Engineer: The target is a YchJ-like middle NTF2-like domain-containing protein from Alteromonadales.

Target sequence: MNKIEGKNKCPCGSELSFEQCCQPFISGSKLAQNAEQLMRSRYSAYATQAVDYIYQTQAPATREQNLKQDIQTFAQQSKFVQLTVHEHKILSDQQQQVAFTAIYRVENQFHLLKELSDFVYLQGRWYYQSGLSEFQTLKLGRNDPCPCLSGKKFKKCCGAA

Starting minibinder: SEEELRRILLEFAENLEKLAEYLEKKGRRILANILEHLVDRMRRRLRRGNVRAARRDMREYMSRYYRRAPRRFRRMLRRYRRYAYEE

Here is the predicted structure of the unmutated complex.
């Protein structure tokens, strides 16, 4: 399998193209088979503004008022830079957890989201149910590694302009 | 005065941050994050002296999010409405 470089690389940080990784889940041609696949596809959906997918994969029991509008606002204001999946736990046939960190940018500020997410299996589908999350604004020095994973220092990459 | 408005906007931002913290504890993560980013933007604009832009941020809260807040927070934040819409 040849990797796709550049623009078509999947936002979730796999070494696969979007087409070979998260797009089939977002388009509805495949169903996520576990919590990690669902979490990665939801992250990619945020990055690509696929708001309906994010909403439809939220468990109905945890859909708060105006959730779809809030998803849209958050996705529109954010540029997603990096996803790191730390752990995928199988608790039962119907419950799984994923721990992850996402780095995203709002205007000229980088933010870190750390979350332990709960997923449930209902009527043949995995859903995101809820998460315990921590938010912080990153304070980046000029010589810190760039959050975009270019391998460059911040001042020579995202901090250059 | 502009200095008085700046002080009021800083106070508003602090109280809005308390609402965001409350919403996060209640599991309203996405809304909490949206409000945290609004608070961050207000504080940056006030630090740079852009009081007019920070006032627009407060107006955004009042128009889009105020009615969705729990009653106690709506009561706490009601006093700021006049500063969002008065010229």
């Amino acid at each position: 399998m040849n990797k796709i470089e550049g623009k078509n690389k999947c936002p979730c940080g796999s070494e696969l193209s979007f087409e070979q990784c998260c797009q089939p889940f977002i388009s509805g041609s495949k169903l996520a088979q576990n919590a990690e696949q669902l979490m990665r596809s939801r992250y990619s959906a945020y990055a690509t503004q696929a708001v309906d997918y994010i909403y439809q994969t939220q468990a109905p029991a945890t859909r708060e008022q105006n959730l779809k509008q809030d998803i849209q606002t958050f996705a529109q204001q954010s540029k997603f830079v990096q996803l790191t999946v730390h752990e995928h736990k199988i608790l039962s046939d119907q419950q799984q957890q994923v721990a992850f960190t996402a780095i995203y940018r709002v205007e000229n500020q980088f933010h870190l989201l750390k979350e332990l997410s709960d997923f449930v299996y209902l009527q043949g589908r995995w859903y995101y149910q809820s998460g315990l999350s921590e938010f912080q604004t990153l304070k980046l020095g000029r010589n810190d590694p760039c959050p975009c994973l270019s391998g460059k220092k911040f001042k020579k990459c995202c901090g250059a302009a | 005065s502009e200095e008085e408005l700046r002080r009021i906007l800083l106070e508003f931002a602090e109280n809005l941050e308390k609402l965001a913290e409350y919403l996060e504890k209640k599991g309203r993560r996405i809304l909490a994050n949206i409000l945290e980013h609004l608070v961050d933007r207000m504080r940056r604009r006030l630090r740079r002296g852009n009081v007019r832009a920070a006032r627009r941020d407060m107006r955004e809260y009042m128009s889009r999010y105020y009615r969705r807040a729990p009653r106690r927070f709506r009561r706490m934040l009601r006093r700021y409405r006049r500063y969002a819409y008065e010229e």

Analyst: All structures and changes in binding here are predictions, not measurements.

Engineer: What happens with binder Ile30 to Gln together with Arg64 to Met?

Analyst: Predicted binding is weaker. Ile30, in helix 2, rests against target Asp70, while Arg64, in helix 3, has no consistent partner on the target. The mutant cannot be placed reliably. A polar amide may be a poor substitute for the hydrophobic isoleucine, but the effects of the two mutations cannot be separated.

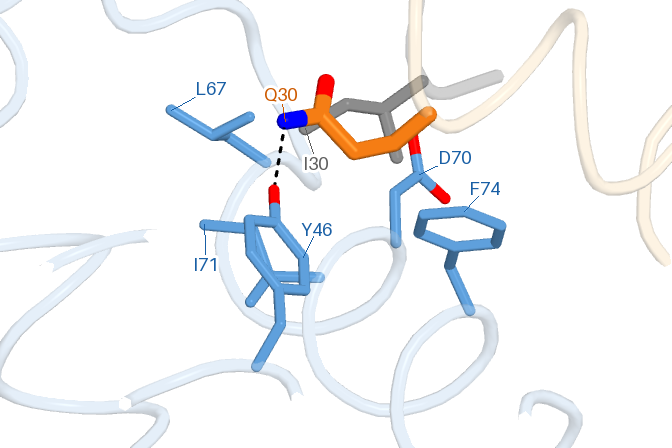
Binder Ile30 to Gln, with the old side chain gray, the new one orange, and target Tyr46, Asp70, Ile71 and Phe74 blue. Here and below, any dashes link polar atoms that lie close in one sampled model; the description keeps to bonds found in a majority of the models.

Engineer: Back on the starting design, what about Arg28 to Asn with His37 to Tyr?

Analyst: That pair is predicted to be severely damaging. Binder Arg28, in a loop, forms a salt bridge with target Glu64. His37, in helix 2, sits among target Gln77, Val106 and His111 and hydrogen-bonds to Tyr104. No dependable pose emerges for the mutant. Tyrosine may be too large for that niche, though losing the arginine could also contribute.

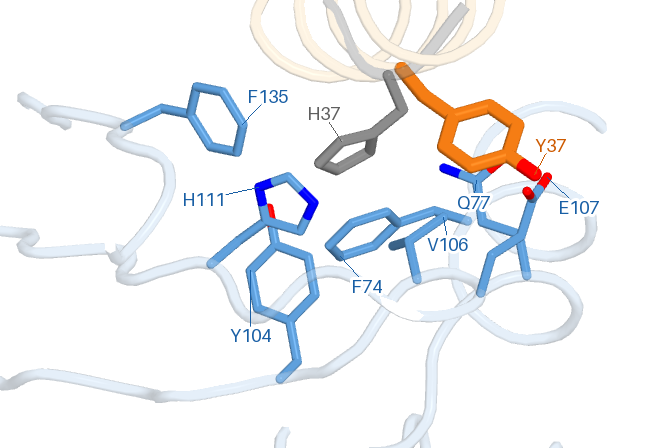
Binder His37 to Tyr, overlaid on the earlier pose, with target Gln77, Tyr104, Val106 and His111.

Engineer: And His37 to Ser alone?

Analyst: Predicted affinity decreases sharply, and the binder's placement becomes uncertain. Serine is probably too short to fill the niche or reach target Tyr104. Histidine seems to suit it by offering both a compact ring and hydrogen bonding.

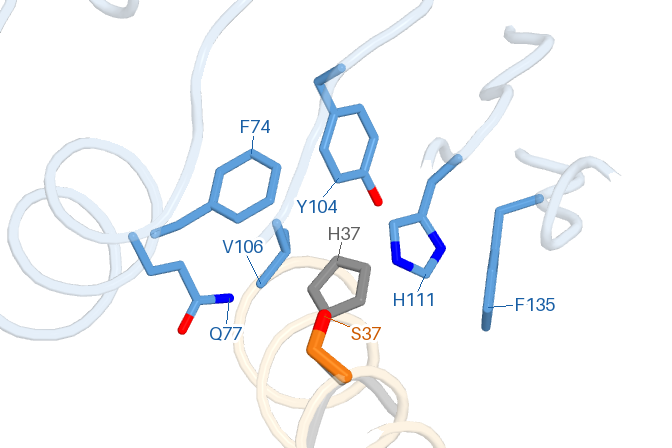
Binder His37 to Ser among target Gln77, Tyr104, Val106 and His111.

Engineer: What does Arg29 to Pro do?

Analyst: It is predicted to be neutral, so the starting design stays. Binder Arg29 forms a salt bridge with target Glu115 and touches Ser133; proline instead lies against target Ser133 and Phe135. Binder Arg41 also loses its packing against target Glu107. The new contact may offset the losses, and proline is often accommodated at the start of a helix, as here in helix 2.

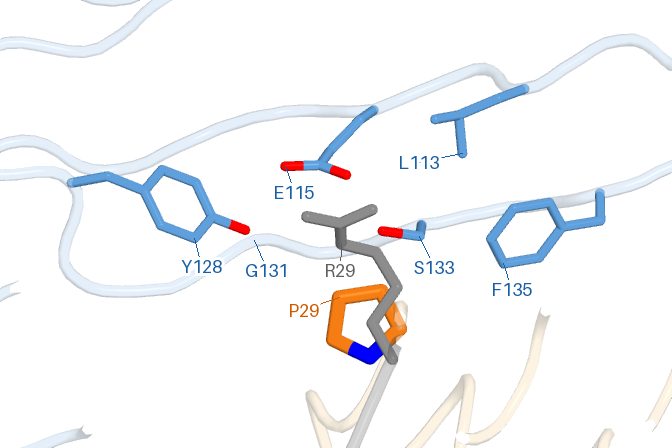
Binder Arg29 to Pro near target Glu115, Ser133 and Phe135.

Engineer: How about Glu24 to Met, in helix 1?

Analyst: This is expected to enhance affinity, and the mutant becomes the best design so far. Glutamate only grazes target Ser133, Glu134 and Phe135. Methionine settles against Ser133 and Phe135, and binder Ile30 gains contact with target Phe74. The benefit may come from closer packing, or from removing a negative charge near Glu134.

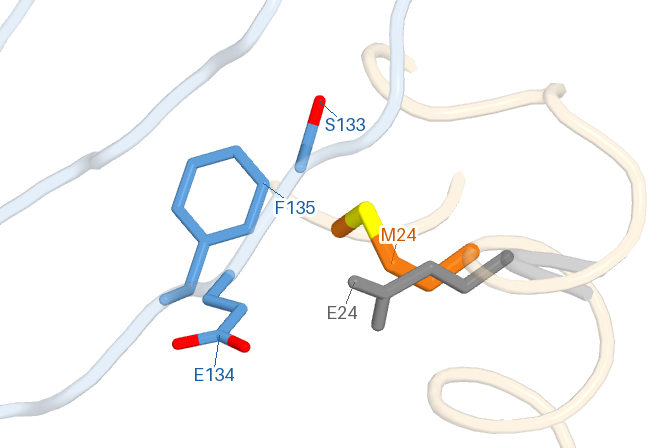
Binder Glu24 to Met beside target Ser133, Glu134 and Phe135.

Engineer: With Met24 in place, what about Arg44 to Glu in helix 2?

Analyst: Predicted binding is stronger, and Glu44 is kept. Arginine forms a salt bridge with target Glu107 and leans on Gln109, whereas glutamate merely brushes Gln109. These contacts do not explain the gain.

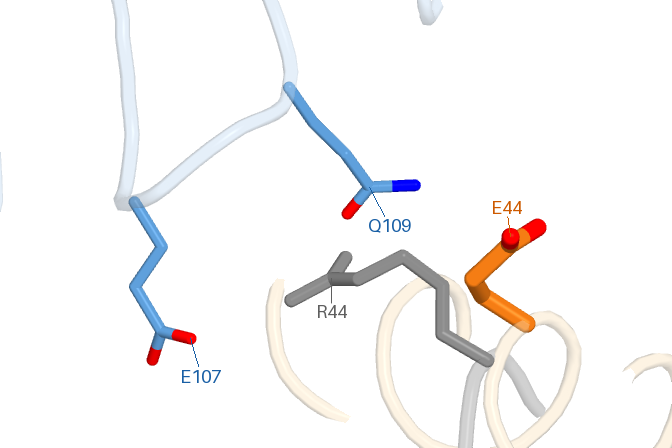
Binder Arg44 to Glu with target Glu107 and Gln109.

Engineer: What comes of Met24 to Gln plus Arg28 to Tyr?

Analyst: The pair is predicted to be tolerated, without a gain, so neither is adopted. Glutamine makes less contact with target Ser133 than methionine does. Tyrosine still lies against target Glu64 but cannot form the salt bridge. That bridge may be dispensable, unless the mutations offset each other.

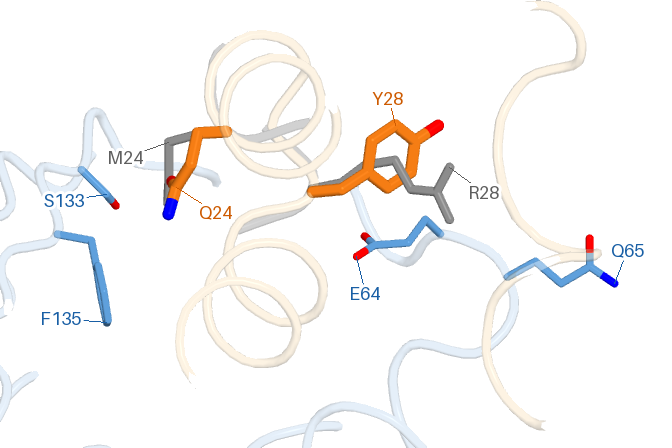
Binder Met24 to Gln and Arg28 to Tyr with target Glu64, Gln65, Ser133 and Phe135.

Engineer: And Asp40 to Ala, in helix 2?

Analyst: Predicted affinity increases greatly, making this the best design so far. Aspartate hydrogen-bonds to target Thr137. Alanine rests against that threonine instead, and binder Ala40 and Arg41 both gain backbone hydrogen bonds with target Gln109, although binder Arg29 loses its packing against target Ser133. A small, helix-favoring side chain plausibly lets this stretch sit closer to the target.

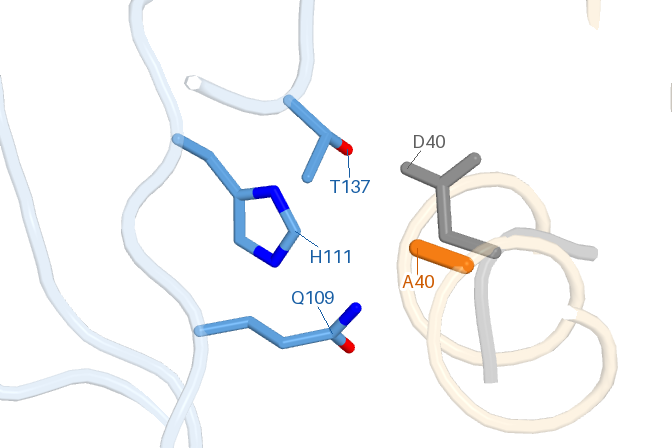
Binder Asp40 to Ala near target Gln109, His111 and Thr137.

Engineer: On that design, what does Arg29 to Lys do?

Analyst: Predicted binding is about the same, and Arg29 stays. Lysine preserves the salt bridge with target Glu115 and the hydrogen bond that arginine now makes to Tyr128. It gives up contact with target Gly131 and a hydrogen bond to Ser133, which apparently add little.

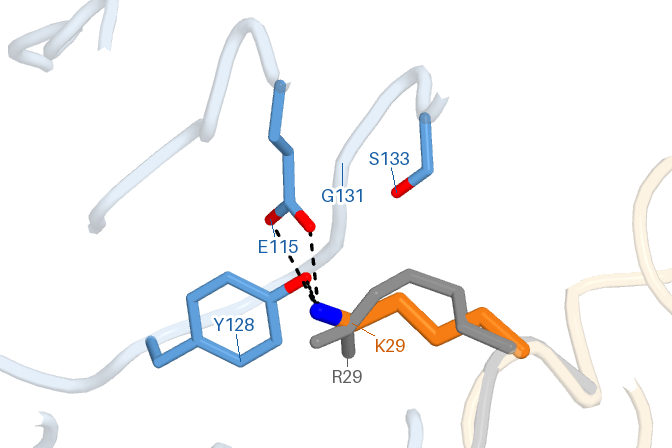
Binder Arg29 to Lys with target Glu115, Tyr128, Gly131 and Ser133.

Engineer: What about Arg68 to Ser, in helix 3?

Analyst: It is expected to reduce affinity, so it is dropped. Arginine lies along target Asn66 and forms a salt bridge with Asp70, while serine makes no lasting contact. Reaching that acid from helix 3 probably takes a long, positive side chain.

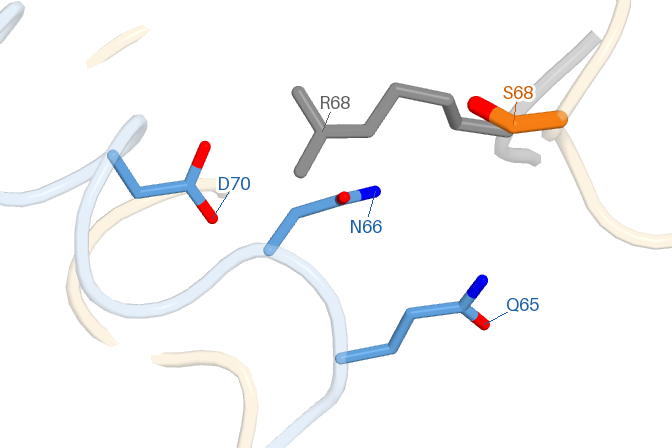
Binder Arg68 to Ser with target Gln65, Asn66 and Asp70.

Engineer: How does Ala40 to Asn fare?

Analyst: It is predicted to be strongly deleterious, and alanine remains. Asparagine only skims target Gln109, His111 and Thr137, without the backbone hydrogen bond to Gln109. Binder His37 gains contact with target Glu107 but loses Phe74 and its hydrogen bonds to Gln77 and Tyr104. Since both aspartate and uncharged asparagine do far worse than alanine, size or polarity seems to matter more than charge.

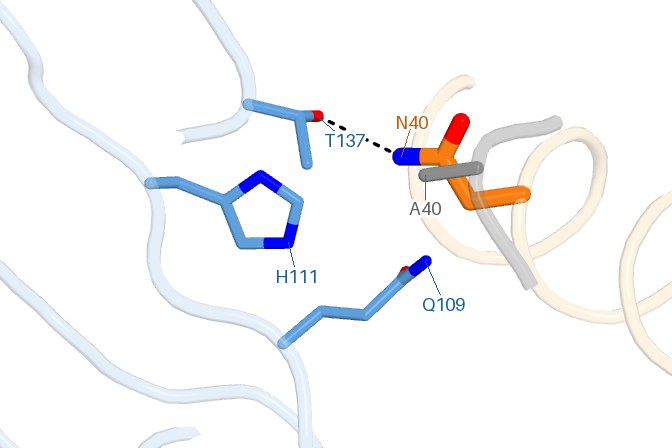
Binder Ala40 to Asn beside target Gln109, His111 and Thr137.

Engineer: And Ile30 to Tyr?

Analyst: Predicted binding is much weaker, so Ile30 stays. In the best design so far it nestles against target Asp70, Ile71 and Phe74, and the mutant has no trustworthy pose. The space beside this target helix probably cannot take a bulky ring with a polar tip. A preference for a compact hydrophobic residue would also fit the earlier mutant containing Gln30.

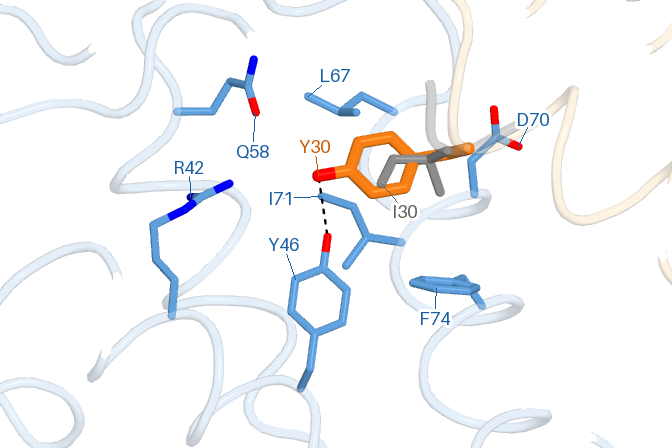
Binder Ile30 to Tyr among target Tyr46, Asp70, Ile71 and Phe74.

Engineer: What about Arg29 to Phe combined with Arg68 to Glu?

Analyst: Predicted affinity decreases steeply, and neither is kept. Phe29 trades arginine's polar bonds for packing against target Phe74, Leu113 and Phe135. Glu68 hydrogen-bonds to target Asn66 but puts a negative charge next to Asp70. The binder shifts: its Asn33 gains a hydrogen bond to target Tyr104, while its His37 loses those to Gln77 and Tyr104. Charge repulsion and the disturbed histidine are both plausible causes, but neither mutation can be blamed alone.

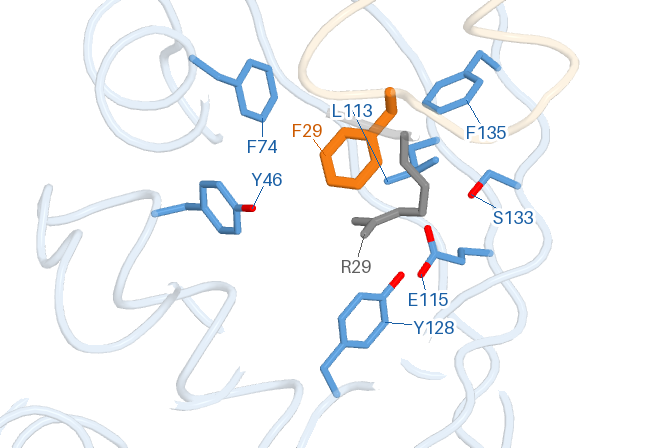
Binder Arg29 to Phe with target Phe74, Leu113, Glu115 and Phe135.

Engineer: What does Glu44 to Gln do?

Analyst: The mutation is predicted to be neutral, so Glu44 remains. Glutamine makes fuller contact with target Gln109 than glutamate does, to no evident benefit. This suggests that the earlier gain here comes from removing arginine rather than adding a negative charge.

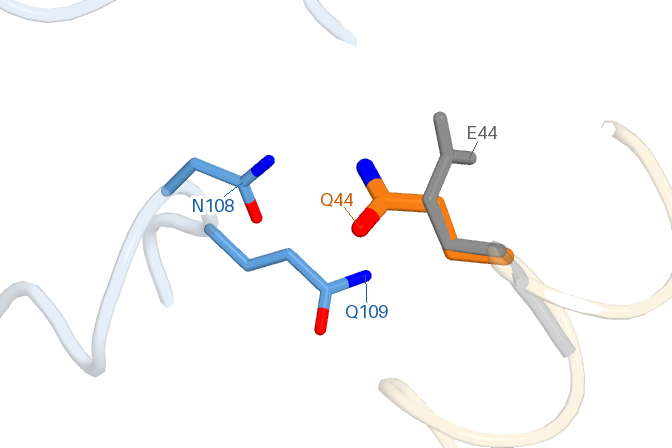
Binder Glu44 to Gln near target Asn108 and Gln109.

Engineer: And Asn33 to Leu with Glu36 to Phe, both in helix 2?

Analyst: Together they are predicted to be advantageous, and both are kept. Asn33 touches target Phe74, whereas leucine also reaches Leu113 and Phe135. Binder position 36 still meets target Phe135, now with an aromatic ring in place of an acid. Nonpolar side chains likely match this hydrophobic patch better, though each mutation's share is unknown.

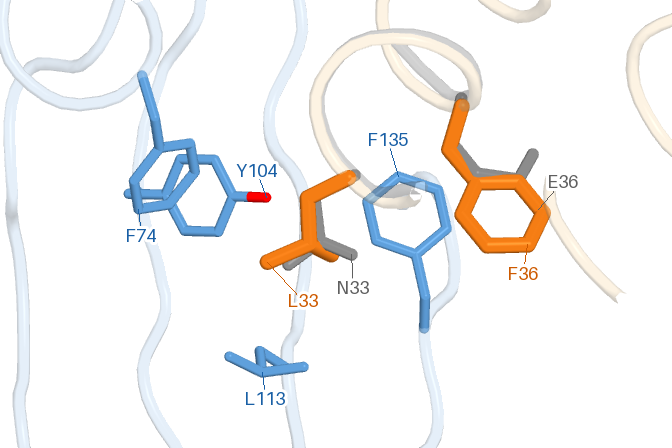
Binder Asn33 to Leu and Glu36 to Phe with target Phe74, Tyr104, Leu113 and Phe135.

Engineer: Which design is best overall?

Analyst: The one carrying Glu24 to Met, Asn33 to Leu, Glu36 to Phe, Asp40 to Ala and Arg44 to Glu. Its predicted binding is far stronger than the starting design's, and its interface is modelled with confidence.

Final sequence: SEEELRRILLEFAENLEKLAEYLMKKGRRILALILFHLVARMRERLRRGNVRAARRDMREYMSRYYRRAPRRFRRMLRRYRRYAYEE

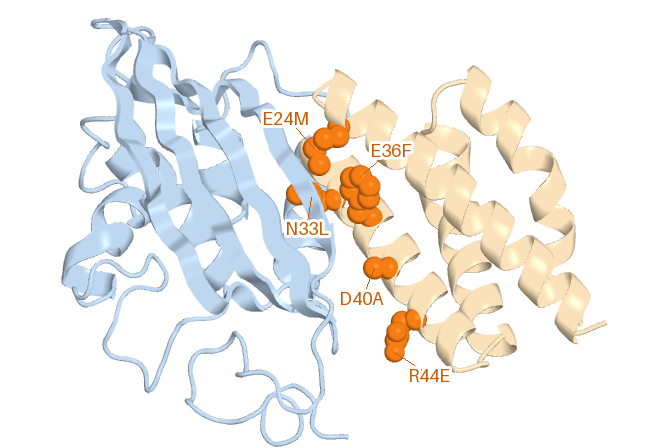
The whole final complex, with the target pale blue, the binder pale orange and the side chains that differ from the start as orange spheres.

Engineer: So what does this target want from a binder?

Analyst: The predictions favor an interface carried by helix 2, with hydrophobic Ile30, Leu33, Ile34 and Phe36 covering the surface around target Phe74, Leu113 and Phe135. They favor histidine at binder position 37, hydrogen-bonded to target Gln77 and Tyr104, and a small alanine at 40, where the backbone bonds with target Gln109. On the flanks, they prefer an arginine at binder position 68 facing target Asp70, methionine over glutamate at 24, and glutamate or glutamine over arginine at 44. Binder position 29 is more forgiving, accepting lysine or proline.

In the binder, the predictions argue against tyrosine at 30, serine at 37, aspartate or asparagine at 40, and giving up the long, positive side chain at 68.